Researcher: The target is a bacterial carboxymuconolactone decarboxylase family protein: MPENENNRLKRGQAKLQEVDAEAATNVMLGLTDVAPDIATYIEEFAFGDIYSRSGLDLKQREMITVTSLLTQGDTAAQLAVHINGCLNVGLTKQEVVESFIQCLPYVGFPKVLNAVAVAKRVFASRK

The starting nanobody is: EVQLLESGGGLVQPGGSLRLSCAASGRIPSSTTMAWFRQAPGKERELVSEIYGNGYTLYADSVKGRFTISRDNSKNTLYLQMNSLKPEDTAVYYCNALFLGKIGPIEYWGQGTLVTVSS

Backbone model:
């Protein structure tokens, strides 16, 4: 059943807060000044629709998200958000690293080493 | 090559404020991740705060609410506003830039600026 616009937005804002409250505050605020519709698409579509589907839990979704961002490259800021998100939704630091190691045979060392460098920084901020 | 130079350190009383600056001598793309680290005597270097190209910021728990990281890309400068300073904030503060390149990560470090919080 389709949902109205207000339900998708509210659900997406709550989901984004659960995944990364820091991004909900500092990243989204910056977008609202310049491109408010993009902020709405992130909240409604990425978090309200995709992240709120019942087929996977948040741990599984964050693991897929960080490995997708790793593979794309040039995503350090988004990768930092979602590595922090991995920890917030209950993945361990070791599970995050294992997901990056899993990528090695398919994407190679440079992209994985770049992702590990970001993870090291995010892990340091959570002590 | 990039060189980072910190300034603004000094002696300050508990409860006081200080603003650190880090000037880069080369071009730093706005997408570059920048950070402040600190090292107190007898301790390992620790992350204080970092800022990403999209404005995402992270803080160590010990400084949340008291310190604010920011950057001015037009001046190629990173800042750390430190409020409500405590004796345990005494350390050498280092500026850091992280570049993620085609062959892997590269880090640049400043030489550090001393902050002493003492009555």
């Amino acid at each position: 059943m389709p949902e109205n616009e207000n339900n998708r937005l509210k659900r997406g804002q709550a989901k984004l807060q659960e995944v990364d409250a820091e991004a909900a505050t500092n990243v989204m605020l910056g977008l609202t000044d310049v491109a408010p519709d993009i902020a709405t698409y992130i909240e409604e579509f990425a978090f309200g629709d995709i992240y709120s589907r019942s087929g996977l839990d948040l741990k599984q979704r964050e693991m897929i998200t960080v490995t997708s961002l790793l593979t794309q490259g040039d995503t350090a800021a988004q990768l930092a958000v979602h590595i922090n998100g991995c920890l917030n939704v209950g993945l361990t630091k070791q599970e995050v690293v294992e997901s990056f190691i899993q990528c090695l045979p398919y994407v190679g060392f440079p992209k994985v080493l770049n992702a590990v460098a970001v993870a090291k920084r995010v892990f340091a901020s959570r002590k | 090559e990039v060189q980072l130079l910190e300034s603004g350190g000094g002696l300050v009383q508990p409860g006081g404020s200080l603003r650190l600056s880090c000037a880069a001598s080369g071009r730093i793309p706005s997408s570059t991740t920048m950070a402040w680290f600190r090292q107190a005597p007898g301790k390992e270097r620790e992350l204080v705060s970092e800022i990403y190209g999209n404005g995402y910021t992270l803080y160590a728990d010990s400084v949340k609410g008291r310190f604010t990281i920011s950057r001015d890309n037009s001046k190629n400068t990173l800042y750390l506003q430190m409020n409500s300073l405590k004796p345990e904030d005494t350390a050498v503060y280092y500026c850091n830039a992280l570049f993620l390149g085609k062959i892997g990560p590269i880090e640049y470090w400043g030489q550090g600026t001393l902050v002493t919080v003492s009555s």

Modeller: All structures and binding outcomes here are computed, and none has experimental support.

Researcher: Is it true that G101H with K102S, in the binder's CDR3 (numbered sequentially), would leave binding unaffected?

Modeller: No, predicted binding drops, so the start remains the incumbent. H101 keeps glycine's backbone hydrogen bond to target N114, and position 102 still just grazes target P110. Farther off, binder Y56 loses target D20 and E22. Neither mutation can be blamed individually.

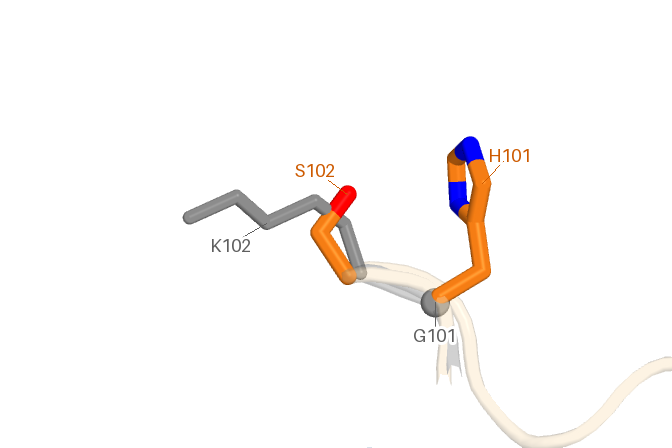
G101H and K102S, with old side chains gray and new ones orange; target residues, blue in close-ups, are too distant to appear. Throughout, dashed lines are the polar contacts of just the one model drawn; some don't hold up in repeat predictions, and the text doesn't count them.

Researcher: What would you expect from Y56T in CDR2?

Modeller: Weaker binding, likely. The tyrosine hydrogen-bonds to target D20 and N84 and lies against D20, E22, A23, V27, A80 and V81. Threonine only brushes target A77, apparently too short to fill that space between helices.

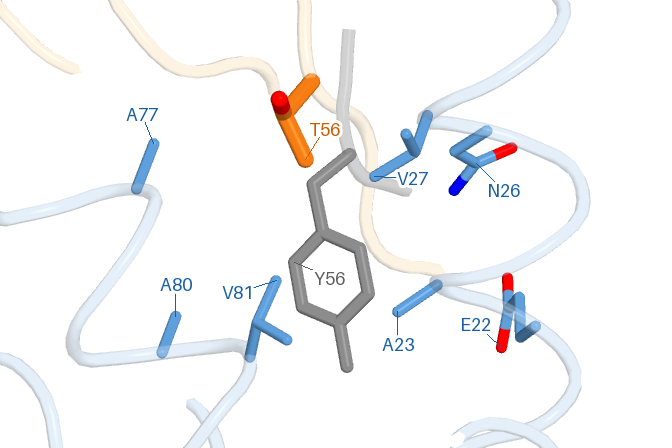
Y56T with target E22, A23, V27, A77, A80 and V81.

Researcher: Judge the T33A variant in CDR1: does binding drop?

Modeller: No, it climbs in the prediction, making this the incumbent. Threonine skims target A76 and R121, alanine only R121, and binder F37 loses its contact with that arginine. The contacts don't explain the gain.

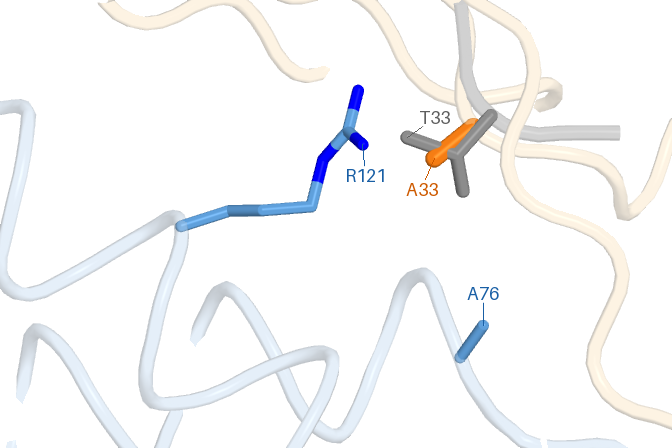
T33A with target A76 and R121.

Researcher: Would I103V in CDR3 leave binding unaffected?

Modeller: Yes, essentially, as modelled, and the incumbent stays. Both side chains only graze target P110, so the missing methyl group probably contributes little.

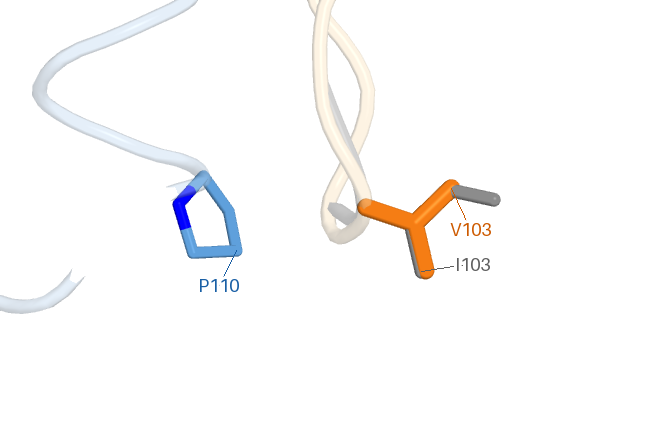
I103V with target P110.

Researcher: What would you expect from Y56F?

Modeller: Roughly unchanged binding, so it isn't adopted. Phenylalanine gives up the hydrogen bonds to target D20 and N84 but covers the same surface. Binder E46 also gains a salt bridge to target K127, and binder Y52 reaches target V118. Alongside Y56T, this suggests the ring matters more than the hydroxyl.

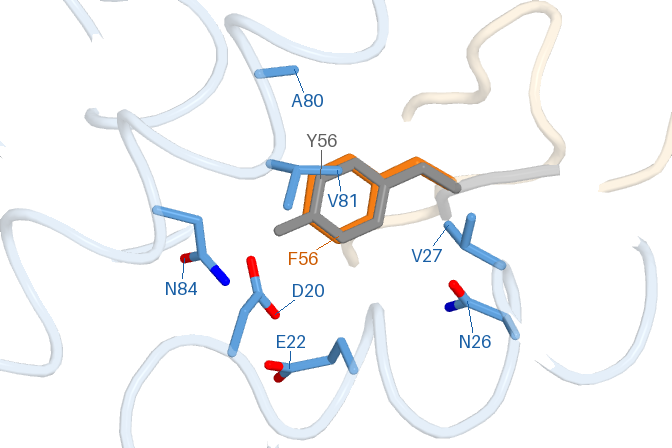
Y56F with target D20, E22, V27, A80, V81 and N84.

Researcher: Judge G53S in CDR2: does binding drop?

Modeller: No, predicted binding rises, and G53S joins T33A in the incumbent. Glycine has no lasting target contact, while serine lightly meets target A77. Binder F37 and L58 now rest against target R121, and binder T57 hydrogen-bonds to target E22. Serine, being less flexible, may steady the loop.

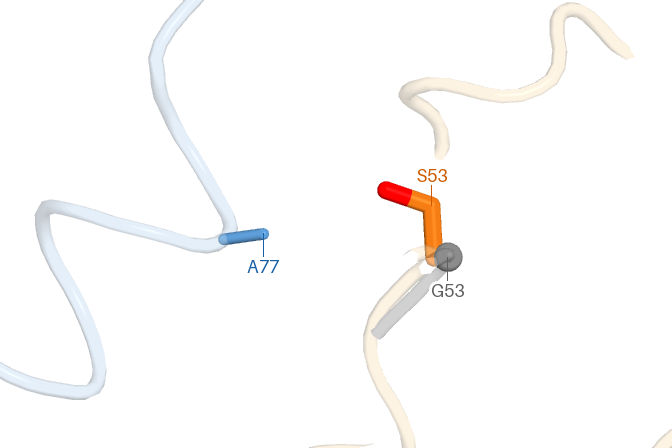
G53S with target A77.

Researcher: Is it true that G104Y in CDR3 would make no difference?

Modeller: No, computed binding falls. Glycine sits lightly against target P110 and N114, and the much larger tyrosine only grazes N114. Binder F37 loses target R121 and binder Y52 loses target A76, while binder T57 trades its hydrogen bond to target E22 for a backbone one to N26.

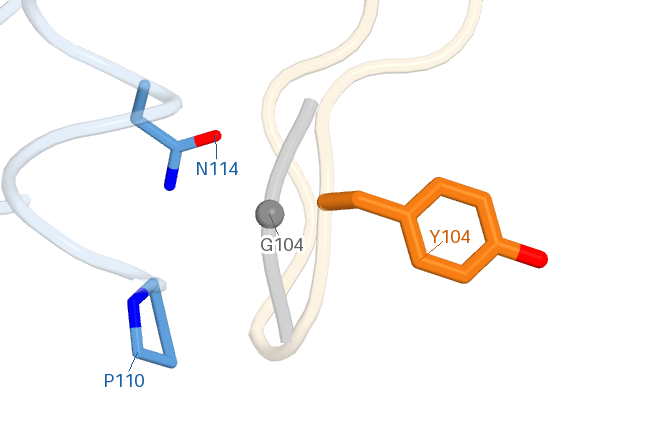
G104Y with target P110 and N114.

Researcher: And what would you expect from G104N?

Modeller: Probably weaker binding. Asparagine merely brushes target L113 and N114. Binder T57 makes the same trade, and binder F37 and L58 both leave target R121. Since two quite different side chains fare worse, the loop may depend on glycine's backbone freedom.

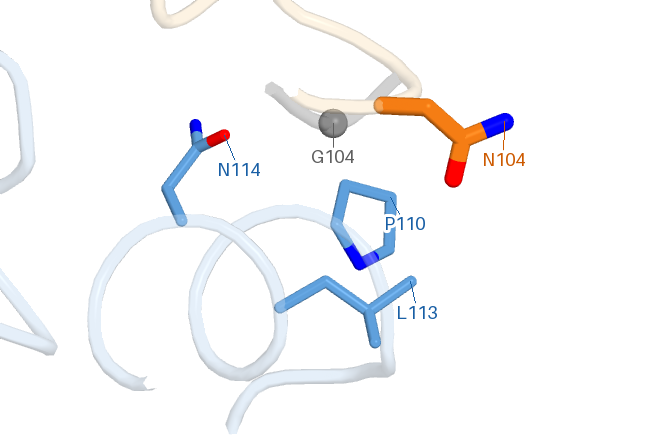
G104N with target P110, L113 and N114.

Researcher: Judge N54Y in CDR2: does binding drop?

Modeller: Yes, it is predicted to drop. Tyrosine leans on target A77 just as asparagine does, gaining no partner for its bulk. Binder K64 forms a salt bridge with target E22, but binder T57 loses E22 and binder L58 loses target R121. The ring may nudge CDR2 out of place.

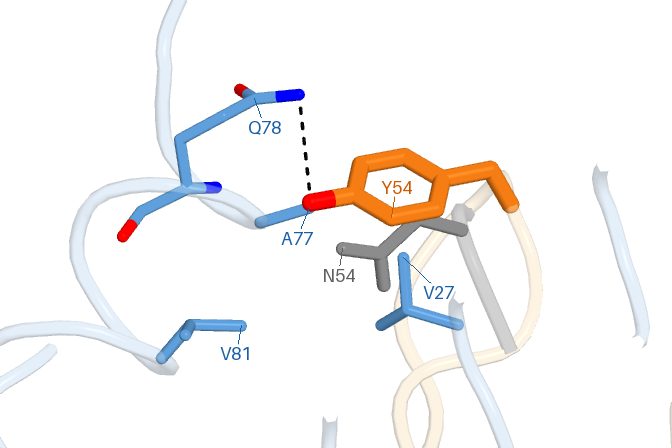
N54Y with target V27, A77, Q78 and V81.

Researcher: Would L58V, also in CDR2, leave binding unaffected?

Modeller: No, modelled binding falls sharply. Leucine spans target R121, V122 and S125, whereas valine reaches only S125, and binder T57 again loses target E22. Being hydrophobic seems insufficient here without the length to reach along the helix.

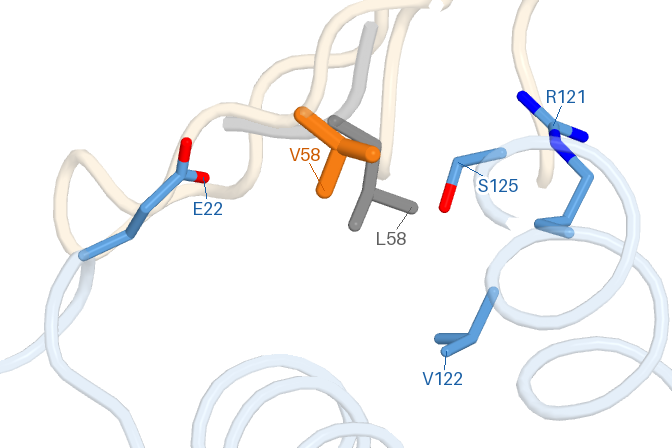
L58V with target E22, R121, V122 and S125.

Researcher: What would you expect from P105I in CDR3?

Modeller: Expect weaker binding. Proline nestles against target L113, N114 and A117, and isoleucine lets go of N114. Binder L98 and L100 also lose target A117 and A76 respectively, which suggests that proline's rigid ring holds the loop in shape.

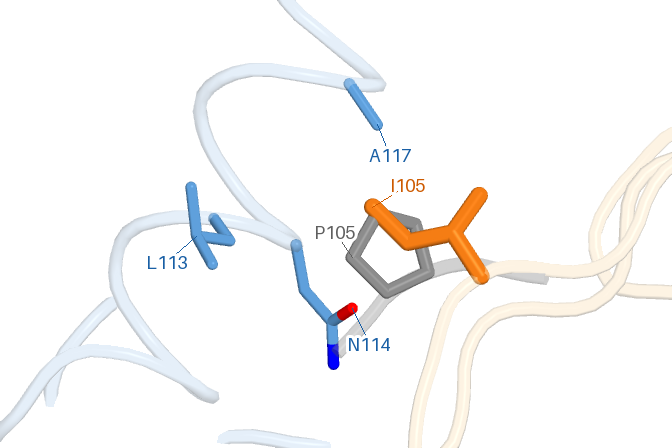
P105I with target L113, N114 and A117.

Researcher: Judge L58F: does binding drop?

Modeller: Yes, steeply, in the prediction. Phenylalanine keeps target S125 and picks up N84, but abandons R121 and V122. Binder F37 also loses R121, and binder T57 loses target E22. Valine gives up the same helix contacts, so fit appears to count for more than size.

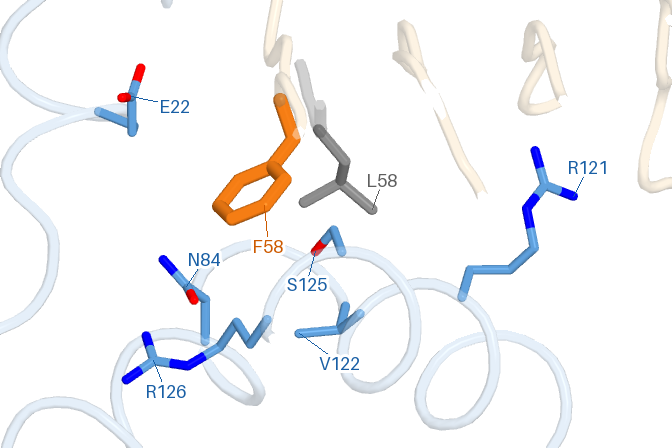
L58F with target N84, R121, V122 and S125.

Researcher: Is it true that T32A in CDR1, together with I103A, would leave binding unaffected?

Modeller: No, predicted binding rises, and both enter the incumbent. Position 32 has no persistent target contact before or after, and position 103 still just skims target P110. Binder N54 gains contact with target V27. Trimming these peripheral side chains may help the loops settle, but the trial can't apportion the credit.

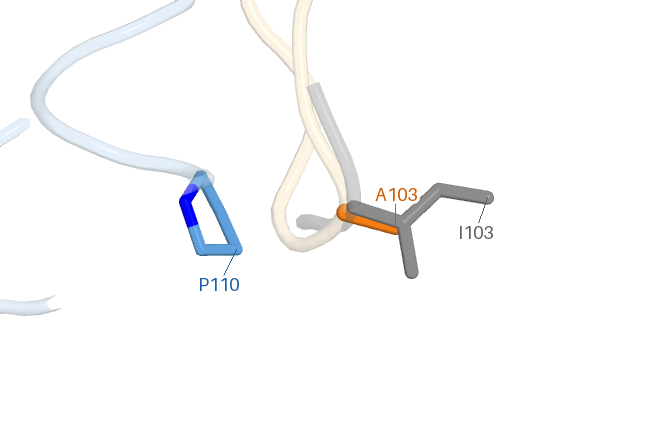
I103A with target P110.

Researcher: What would you expect from P105R?

Modeller: Much weaker binding, likely. The nanobody sits differently, with arginine forming a salt bridge to target E43 in place of proline's contacts with L113, N114 and A117. Binder Y52, L98 and L100 each lose a hydrophobic contact. As with isoleucine, the loop's shape may suffer, and a long charged chain seems ill suited to this largely nonpolar patch.

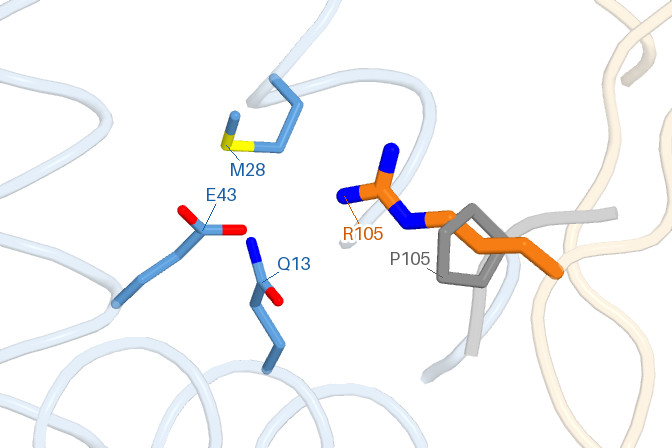
P105R with target Q13, M28 and E43, the old binder superimposed on the new pose.

Researcher: Judge T57G in CDR2 with L100I in CDR3: does binding drop?

Modeller: Yes, the predicted drop is large. Glycine cannot make threonine's side-chain hydrogen bond to target E22. Isoleucine keeps leucine's contacts with target A76 and N114 but misses V118. Binder Y52 also loses V118, and binder L47 and L58 lose target R121. Either mutation, or both, could be responsible.

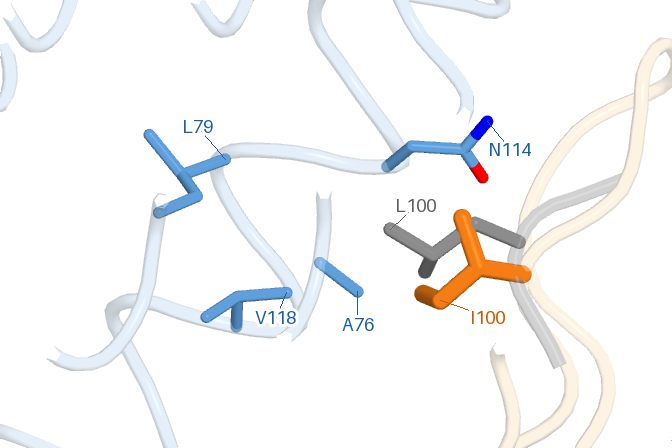
L100I with target A76, L79, N114 and V118.

Researcher: Would L58M with L100E leave binding unaffected?

Modeller: No, computed binding weakens. Methionine preserves leucine's contacts with target R121, V122 and S125. Glutamate keeps target N114 but loses A76 and V118, and although it hydrogen-bonds to the backbone of target D74, it brings two negative charges close together. That makes L100E the likelier cause, though neither mutation appears alone.

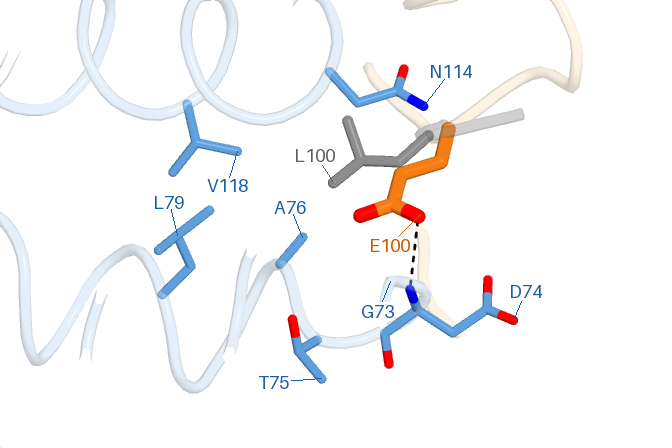
L100E with target D74, A76, N114 and V118.

Researcher: Which design is best overall?

Modeller: The incumbent carrying T32A, T33A, G53S and I103A. It is predicted to bind far better than the start, with a confidently modelled interface.

Its sequence is: EVQLLESGGGLVQPGGSLRLSCAASGRIPSSAAMAWFRQAPGKERELVSEIYSNGYTLYADSVKGRFTISRDNSKNTLYLQMNSLKPEDTAVYYCNALFLGKAGPIEYWGQGTLVTVSS

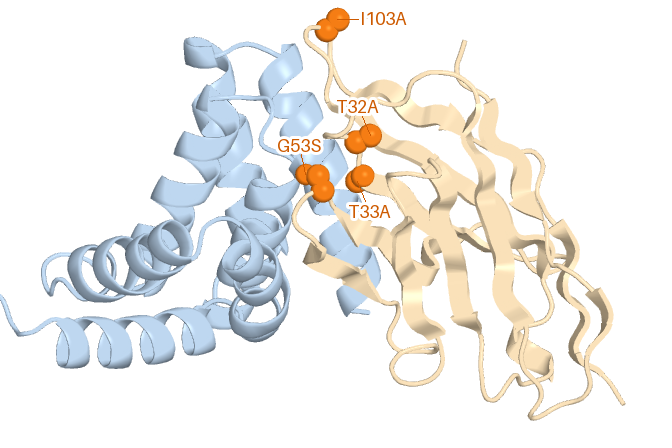
The final complex, target pale blue and binder pale orange, with side chains that differ from the start as orange spheres.

Researcher: What does this target want from a binder?

Modeller: The predictions favor an aromatic ring at binder position 56, against target A23, V27, A80 and V81, with its hydroxyl optional. They favor leucine at 58, along target R121, V122 and S125, and proline at 105, against target L113, N114 and A117. Less certainly, since the evidence comes from paired mutations, they favor binder T57 for its hydrogen bond to target E22 and binder L100 beside target A76 and V118.

Target R121 is a hub, with salt bridges to binder E50 and E107, a hydrogen bond to N96, and F37, L47 and L98 around it, though no trial changes those residues.

At the binder's margins, small side chains are preferred: alanine at 33, serine at 53, alanines at 32 and 103 together, and glycine at 104. The predictions argue against shrinking 56 to threonine, tyrosine at 54, valine or phenylalanine at 58, replacing P105, and probably an acidic side chain near target D74.